Reading a nanobody interface on ribosome-binding factor A

A phenylalanine on a loop, flanked by helices and short stretches of strand, is the landmark of this site on ribosome-binding factor A from Bdellovibrionota. The binder is a nanobody, a single antibody domain with three variable loops (CDR1, CDR2 and CDR3) on a supporting framework. Every structure and binding outcome described here comes from computer prediction, not from measurement.

Target sequence: MAKKSFKKEKYTERLVLEINSFLRTGASDPRLSFLSVTKVEMSVDYSYADIYWDTFDISRRGDCKKAIEAAAPKIRSQLAKVLQVRQVPELRFVYDSQFVEEQKISDLLNSEKELGKSFSDDDSNEDEE

Starting nanobody sequence: EVQLVESGGGQVETGGSLRLSCQASGSVSGIFIMAWFRQRPGKEREFVATIFRKGPATTYGSSVKGRFTISRDNAKSTVYLQMNSLKPEDTAVYYCYAQGLLSRSWGQGTQVTVSS

The predicted pose of the binder on its target:
């Protein structure tokens, strides 16, 4: 039997887009506007999804956590509607502190350049496509 | 594989205005959030404003709400930050940020200096 790894990848990408869209356009809780979903990981049988999220404003992390966890039923309802499926995975929210970590990495790289340390690195972005 | 280029920074007097631009290039069709951050002298980078690619959803940091306006021109893959009623406390390097499906990107920053 052929594996469905590339179909799972496209499905998780769609979940990222649909959840972020709902958080911005469909949800009524204003605290949700300060966070974004950064990635989604699915279980093999599609029974659960880990929804990674971060906040644009670290001082709001606690409020954002409460808000996204409280929004879970509405997120699941919206996903069932837009994906046209009978079963939506159980959603588990995982905090992802990538903004802070990316800032620390950027500061470190700039400091190494100032010390005259050189490395040949053509990556101008933190992530590649 | 998204590159961001900021422009429009400079020096302005207290009470003045500036408009920053950030043009995105590369794999721009996957971008769904664009934002501005700033780093004031001796401070950590802080959130200024976000805009979602679809619809009018915008969010502002409390220190700039009512004075700054983020907007976009999707045809040019460009986001703007209109900064009015500038204060010396707004002096910072302003960074553009884009979040897409497979990547998150930062611009190089543009200096804004508000003199008293």
């Amino acid at each position: 039997m052929a594996k469905k790894s590339f179909k799972k990848e496209k499905y998780t990408e769609r979940l990222v887009l649909e959840i972020n869209s709902f958080l911005r356009t469909g949800a009524s809780d204003p605290r949700l506007s300060f966070l974004s979903v950064t990635k989604v990981e699915m279980s093999v049988d599609y029974s659960y999804a880990d929804i990674y999220w971060d906040t644009f404003d670290i001082s709001r992390r606690g409020d954002c956590k409460k808000a996204i966890e409280a929004a879970a039923p509405k997120i699941r309802s919206q996903l069932a509607k837009v994906l046209q499926v009978r079963q939506v995975p159980e959603l588990r929210f995982v905090y992802d502190s990538q903004f802070v970590e990316e800032q620390k990495i950027s500061d470190l790289l700039n400091s190494e350049k100032e010390l005259g340390k050189s490395f040949s690195d053509d990556d101008s972005n933190e992530d590649e496509e | 594989e998204v590159q961001l280029v900021e422009s429009g920074g400079g020096q302005v007097e207290t009470g003045g205005s500036l408009r920053l631009s950030c043009q995105a290039s590369g794999s721009v069709s996957g971008i769904f959030i664009m934002a501005w951050f700033r780093q004031r002298p001796g401070k950590e980078r802080e959130f200024v404003a976000t805009i979602f690619r679809k619809g009018p959803a915008t969010t502002y940091g409390s220190s700039v709400k009512g004075r700054f306006t983020i907007s976009r021109d999707n045809a040019k893959s460009t986001v703007y930050l209109q900064m009015n009623s500038l204060k010396p406390e707004d002096t910072a390097v302003y960074y553009c940020y884009a979040q897409g499906l497979l990547s998150r990107s930062w611009g190089q920053g543009t200096q804004v200096t508000v003199s008293s």

Residues are numbered sequentially along each chain, not by an antibody numbering scheme. The landmark is the target's Phe56, which the nanobody surrounds with Ile33, Phe37, Phe47 and Thr50. All mutations are in the nanobody, and each mutant is built from and compared with the working design, the best one up to that point.

What happens when Phe52Leu is made in CDR2? The mutant ranks far lower. The original ring lies against Asn20, Ser21 and Arg24 on a target helix, whereas with leucine the nanobody cannot be placed reliably. Leucine is still hydrophobic, so the likely loss is the broad, flat face that a ring offers to these side chains. The starting sequence remains the working design.

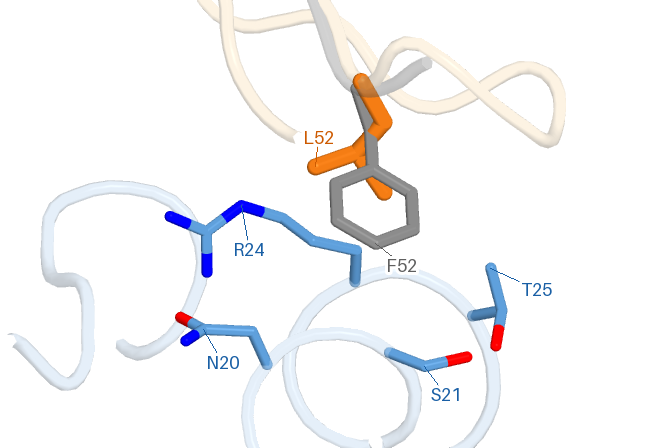
Phe52Leu, overlaid on the earlier pose near target Asn20, Ser21, Arg24 and Thr25, with the old side chain gray, the new one orange and target residues blue. Here and below, any dashes link polar atoms that lie close in one sampled model; the discussion ignores those that don't recur across predictions.

How do Phe32Thr in CDR1 and Ala57Gln in CDR2 fare together? The pair is predicted to be severely damaging. In the working design, Phe32 covers the target's Val16, Leu17 and Asn20, and Ala57 sits against its Arg24. The mutant has no dependable binding position. Threonine may leave hydrophobic surface uncovered, or glutamine may crowd the arginine, but this result cannot separate the two. Neither is kept.

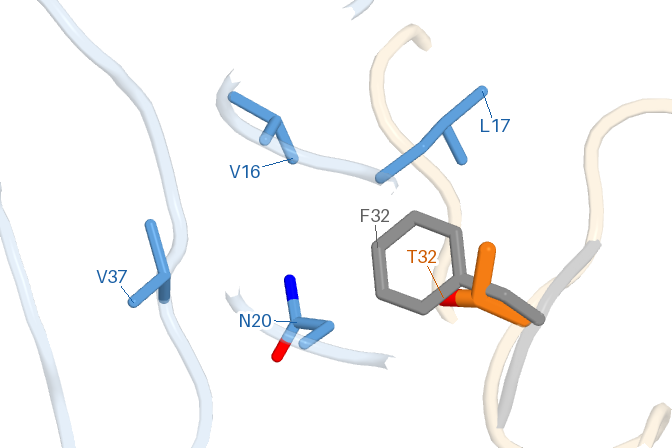
Phe32Thr, superimposed on the earlier pose, with target Val16, Leu17, Asn20 and Val37.

What does Phe32His do on its own? Predicted binding is much weaker, and the arrangement of the complex becomes uncertain. Histidine keeps an aromatic ring, but one that is smaller and more polar. It is probably a poor cover for the target's Val16 and Leu17, whose side chains offer it no hydrogen bonds. Phe32 stays.

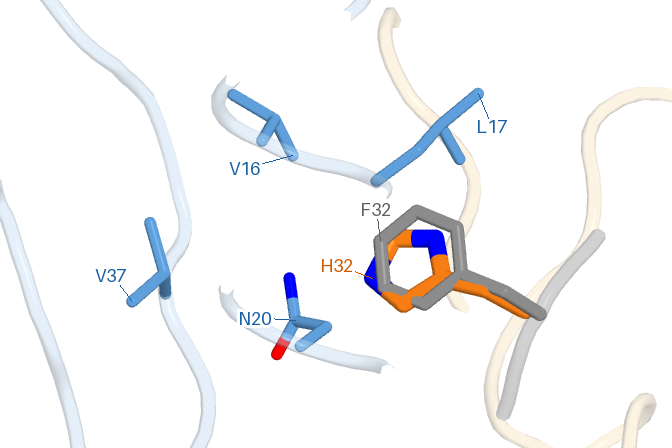
Phe32His, placed on the earlier pose beside target Val16, Leu17, Asn20 and Val37.

What is the effect of Leu102Lys in CDR3? This mutation is expected to enhance affinity. Leucine only grazes the target's Glu13 and Glu128, while lysine forms a salt bridge with Glu13. The nanobody also shifts its position, and its Arg104 gains a salt bridge to the target's Asp54. A positive side chain seems to suit these acidic surroundings, although the shift may share in the gain. The mutant becomes the working design.

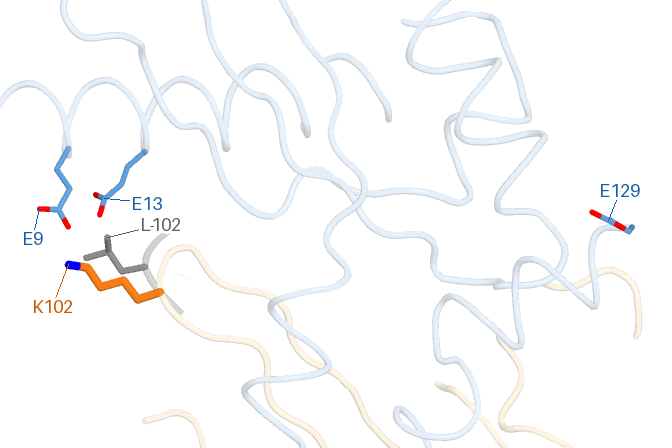
Leu102Lys with target Glu9, Glu13 and Glu129.

What follows from combining Ile33Val in CDR1 with Lys102Ser? The mutant ranks lower. Isoleucine rests against the target's Phe56, which valine hardly reaches, and serine gives up the salt bridge to Glu13 without finding a lasting partner. The nanobody moves as well, losing the contact of Phe52 with the target's Ser21 and the bridge from Arg104 to its Asp54. Either mutation could be responsible, and both are dropped.

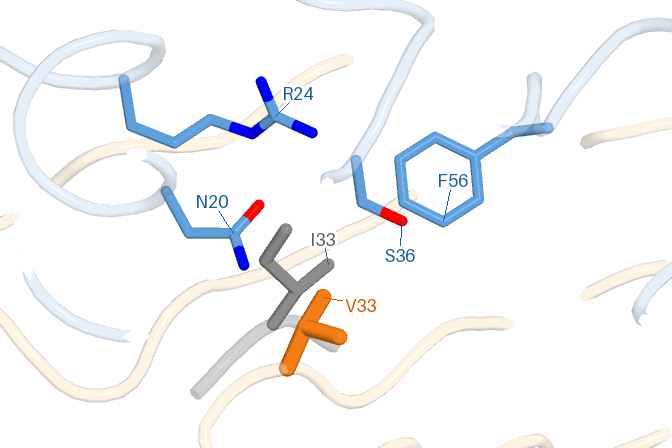
Ile33Val from the double mutant, with target Asn20, Arg24, Ser36 and Phe56.

And what of Ile33Val alone? It is predicted to impair binding. Here valine still lies against the target's Phe56, so no lost partner explains the result. With one carbon fewer, it may simply fill the space beside the ring less well. Because this mutation has a cost of its own, the previous result cannot be assigned to the serine. Ile33 is retained.

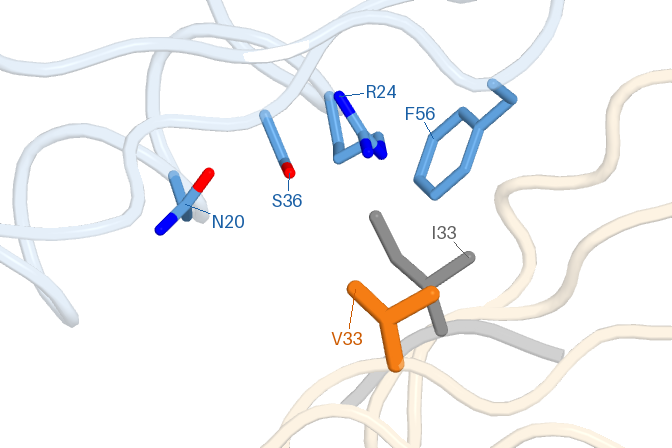
Ile33Val as a single mutation, with target Asn20, Arg24, Ser36 and Phe56.

How does CDR2 respond to Phe52Tyr together with Arg53Met? The combination is predicted to be advantageous. The ring at 52 now lies along the target's Ser21, Arg24 and Thr25, having traded Asn20 for Thr25. Neither arginine nor methionine at 53 holds a consistent contact with the target, and the bridge from the nanobody's Arg104 to target Asp54 disappears.

Tyrosine keeps the flat ring and adds a polar tip, a plausible match for this polar stretch of helix. Methionine could act indirectly on the loop, however, so neither mutation can take the credit alone. Both enter the working design.

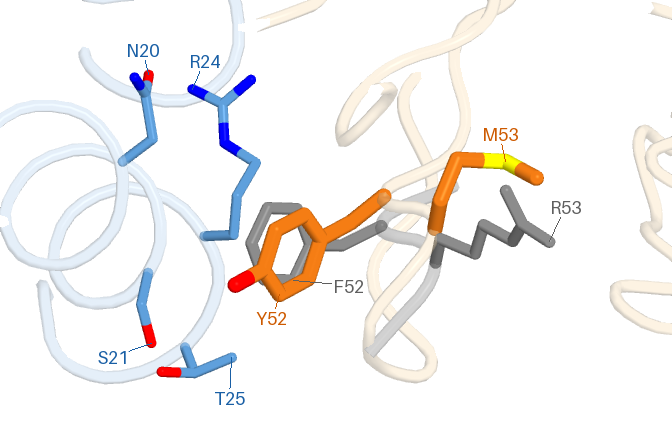
Phe52Tyr and Arg53Met, with target Asn20, Ser21, Arg24 and Thr25.

What comes of putting a negative charge there with Tyr52Glu? The mutant ranks much lower. Glutamate still touches the target's Arg24, but no salt bridge appears, and the contacts with Ser21 and Thr25 are gone. Opposite charges can be neighbors without pairing well, and here the charge seems a poor exchange for the surface of a ring. Tyr52 stays.

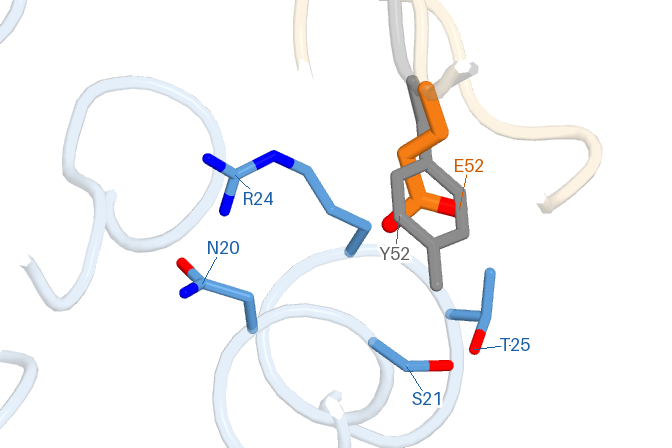
Tyr52Glu with target Asn20, Ser21, Arg24 and Thr25.

How does the neutral amide of Tyr52Gln compare with the working design? It is expected to reduce affinity, though less sharply than glutamate. Glutamine makes a hydrogen bond to the target's Ser21 but no longer lies along Arg24 and Thr25. That bond may recover part of what the ring supplied, yet not enough for the mutation to be kept.

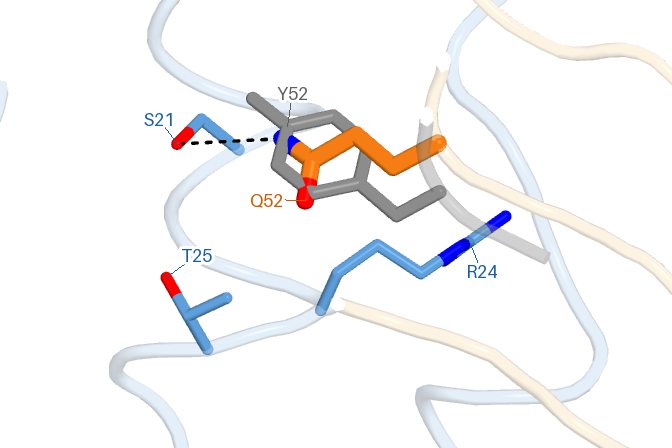
Tyr52Gln with target Ser21, Arg24 and Thr25.

What happens with Thr50Ala in CDR2 and Leu101Gly in CDR3? Predicted binding is far weaker. Thr50 had touched the target's Phe56, and Leu101 had rested on its Glu13, Val16 and Leu17. With both trimmed, the prediction settles on no trustworthy complex. Each mutation removes contact surface, and glycine may also loosen the loop, but their shares of the loss are unknown. The working design is unchanged.

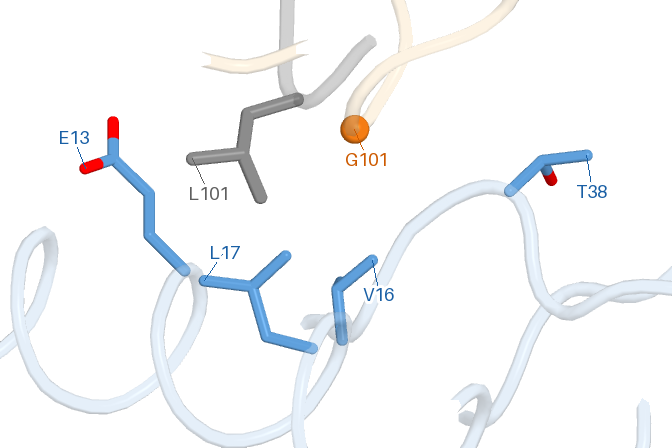
Leu101Gly, overlaid on the earlier pose, with target Glu13, Val16, Leu17 and Thr38.

What does shortening a CDR3 side chain through Gln99Asn do? The mutant ranks lower. Glutamine forms hydrogen bonds with the target's Ser36 and with the backbone of its Val37, both in a strand. Asparagine keeps the bond to Ser36 only, presumably because its amide no longer reaches that backbone. A new hydrogen bond from the nanobody's Arg45 to the target's Ser106 does not make up the difference, and Gln99 is retained.

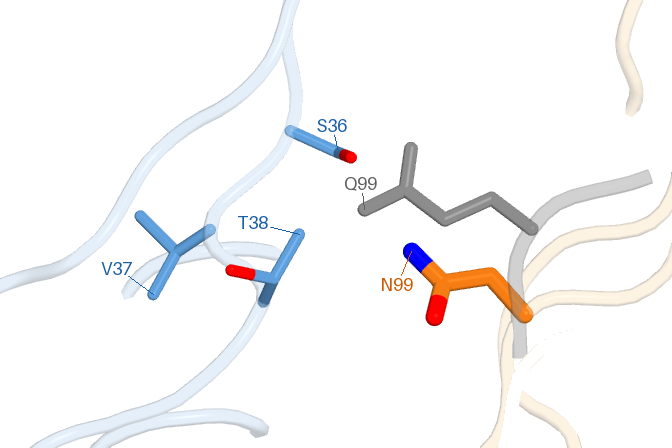
Gln99Asn with target Ser36, Val37 and Thr38.

How does an aliphatic side chain fare in CDR1, with Phe32Leu? The mutation is predicted to be highly damaging. Phenylalanine spans the target's Val16, Leu17 and Asn20, while the leucine mutant has no well-defined place on the target. Histidine offered a ring and leucine offers hydrophobicity, so the position appears to need both, along with enough size. Phe32 remains.

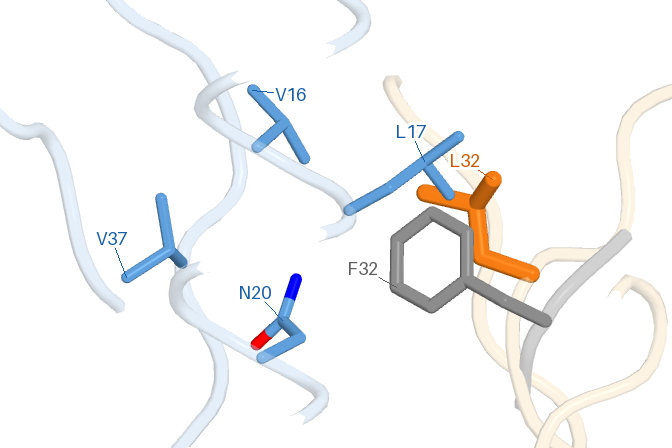
Phe32Leu with target Val16, Leu17, Asn20 and Val37.

What is the result of removing a hydroxyl at the base of CDR3, with Tyr97Phe? This is predicted to improve binding. Either ring sits against the target's Phe99, and in the mutant the nanobody's Trp106 also settles against the target's Glu102. The contacts at 97 do not themselves explain the gain. One possibility is that a hydroxyl with no hydrogen bond to the target is a burden in an aromatic cluster. Phe97 joins the working design.

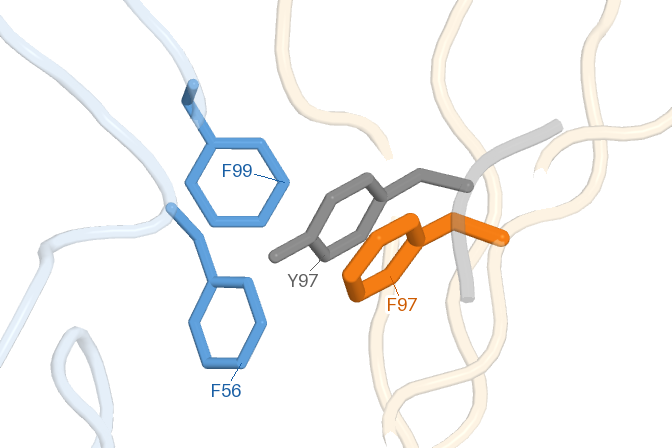
Tyr97Phe with target Phe56 and Phe99.

What does a different ring do in CDR2, as in Tyr52His? The mutant ranks far below the working design. Tyrosine's contacts with the target's Ser21, Arg24 and Thr25 give way to a complex too uncertain to interpret. Aromatic character alone seems insufficient, and the larger six-membered ring is probably what fits this helix. Tyrosine is kept.

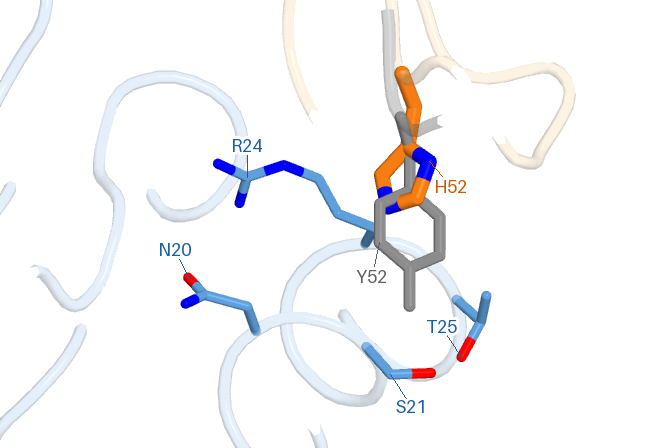
Tyr52His with target Asn20, Ser21, Arg24 and Thr25.

What follows from reversing a charge in CDR3 with Arg104Asp? Affinity is expected to fall steeply. In the working design, arginine lies against the target's Gln98 and forms a salt bridge with its Glu102. The aspartate mutant yields no reliable binding arrangement. A short, negative side chain would lose that reach and could be repelled by the target's Glu102 and Asp54. Arg104 stays.

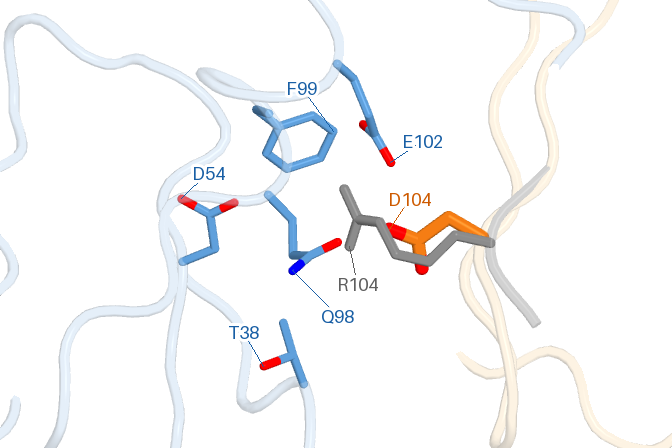
Arg104Asp, superimposed on the earlier pose, with target Thr38, Asp54, Gln98, Phe99 and Glu102.

What if Tyr52Phe and Phe97Tyr restore both original rings, with Met53 left in place? Predicted binding is weaker. Phe52 touches the same target residues as tyrosine did, so reaching Thr25 does not require the hydroxyl, and Tyr97 still meets the target's Phe99. The visible losses are at the target's Glu102, which parts from both Arg104 and Trp106 of the nanobody, while Arg104 picks up the target's Thr38. This fits the earlier preference for Phe97 but does not isolate the effect at 52. Neither reversal is kept.

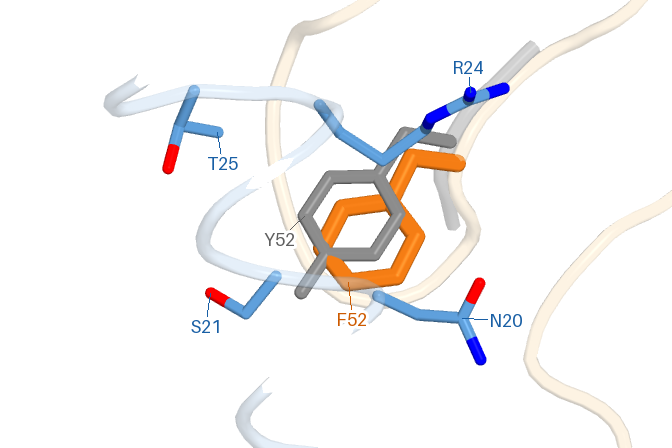
Tyr52Phe with target Asn20, Ser21, Arg24 and Thr25.

How does a small polar residue do in CDR1, with Phe32Ser? The mutant ranks much lower, and its position on the target is unresolved. Serine has little with which to cover the target's Val16, Leu17 and Asn20. As with histidine and leucine, the likely cause is the loss of a large nonpolar ring, and Phe32 is retained.

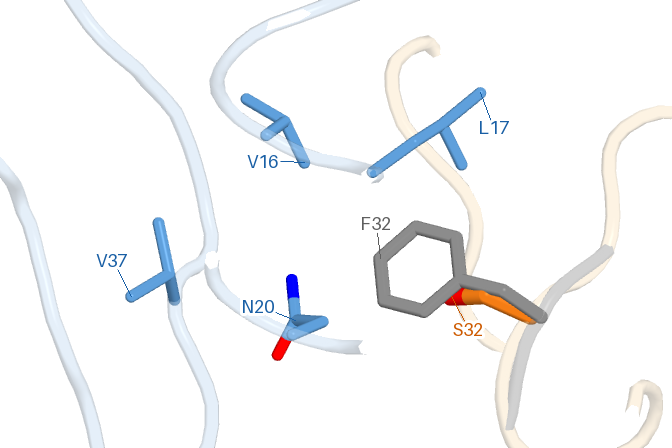
Phe32Ser, placed on the earlier pose near target Val16, Leu17, Asn20 and Val37.

The best design overall carries Phe52Tyr, Arg53Met, Tyr97Phe and Leu102Lys. It ranks far higher than the starting nanobody, and its interface is predicted with confidence.

Final nanobody sequence: EVQLVESGGGQVETGGSLRLSCQASGSVSGIFIMAWFRQRPGKEREFVATIYMKGPATTYGSSVKGRFTISRDNAKSTVYLQMNSLKPEDTAVYYCFAQGLKSRSWGQGTQVTVSS

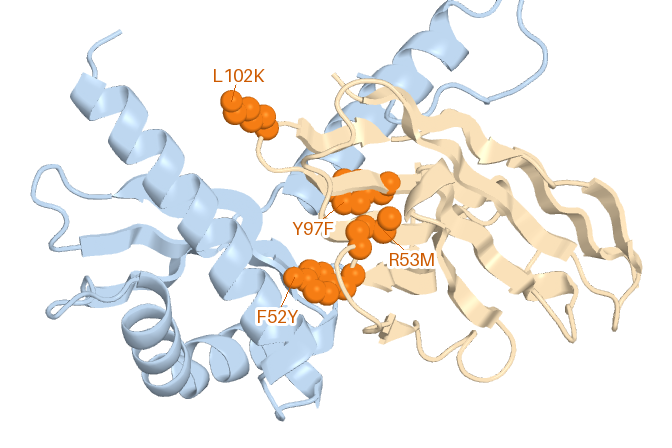
The whole final complex, with the target pale blue, the nanobody pale orange and the side chains that differ from the start as orange spheres.

The predictions favor a binder that lays large rings along the target helix running through Val16 to Thr25. That means phenylalanine at nanobody position 32, over target Val16 and Leu17, and tyrosine or phenylalanine at 52, against target Ser21 and Arg24. The nanobody's Leu101 shares the hydrophobic patch, though it was never changed alone. Beside the target's Phe56, isoleucine at 33 is preferred to valine, and against the target's Phe99, phenylalanine at 97 is preferred to tyrosine.

Around these contacts, the predictions favor long, positive side chains in CDR3. In the final complex, the nanobody's Lys102 pairs with target Glu9 and Glu13, and its Arg104 with target Glu102. Glutamine at nanobody position 99 is preferred to asparagine, although its hydrogen bonds are not evident in the final complex. The changes they weigh against are smaller replacements for the rings at 32 and 52, shorter side chains at 33 and 99, and a negative charge at 52 or 104.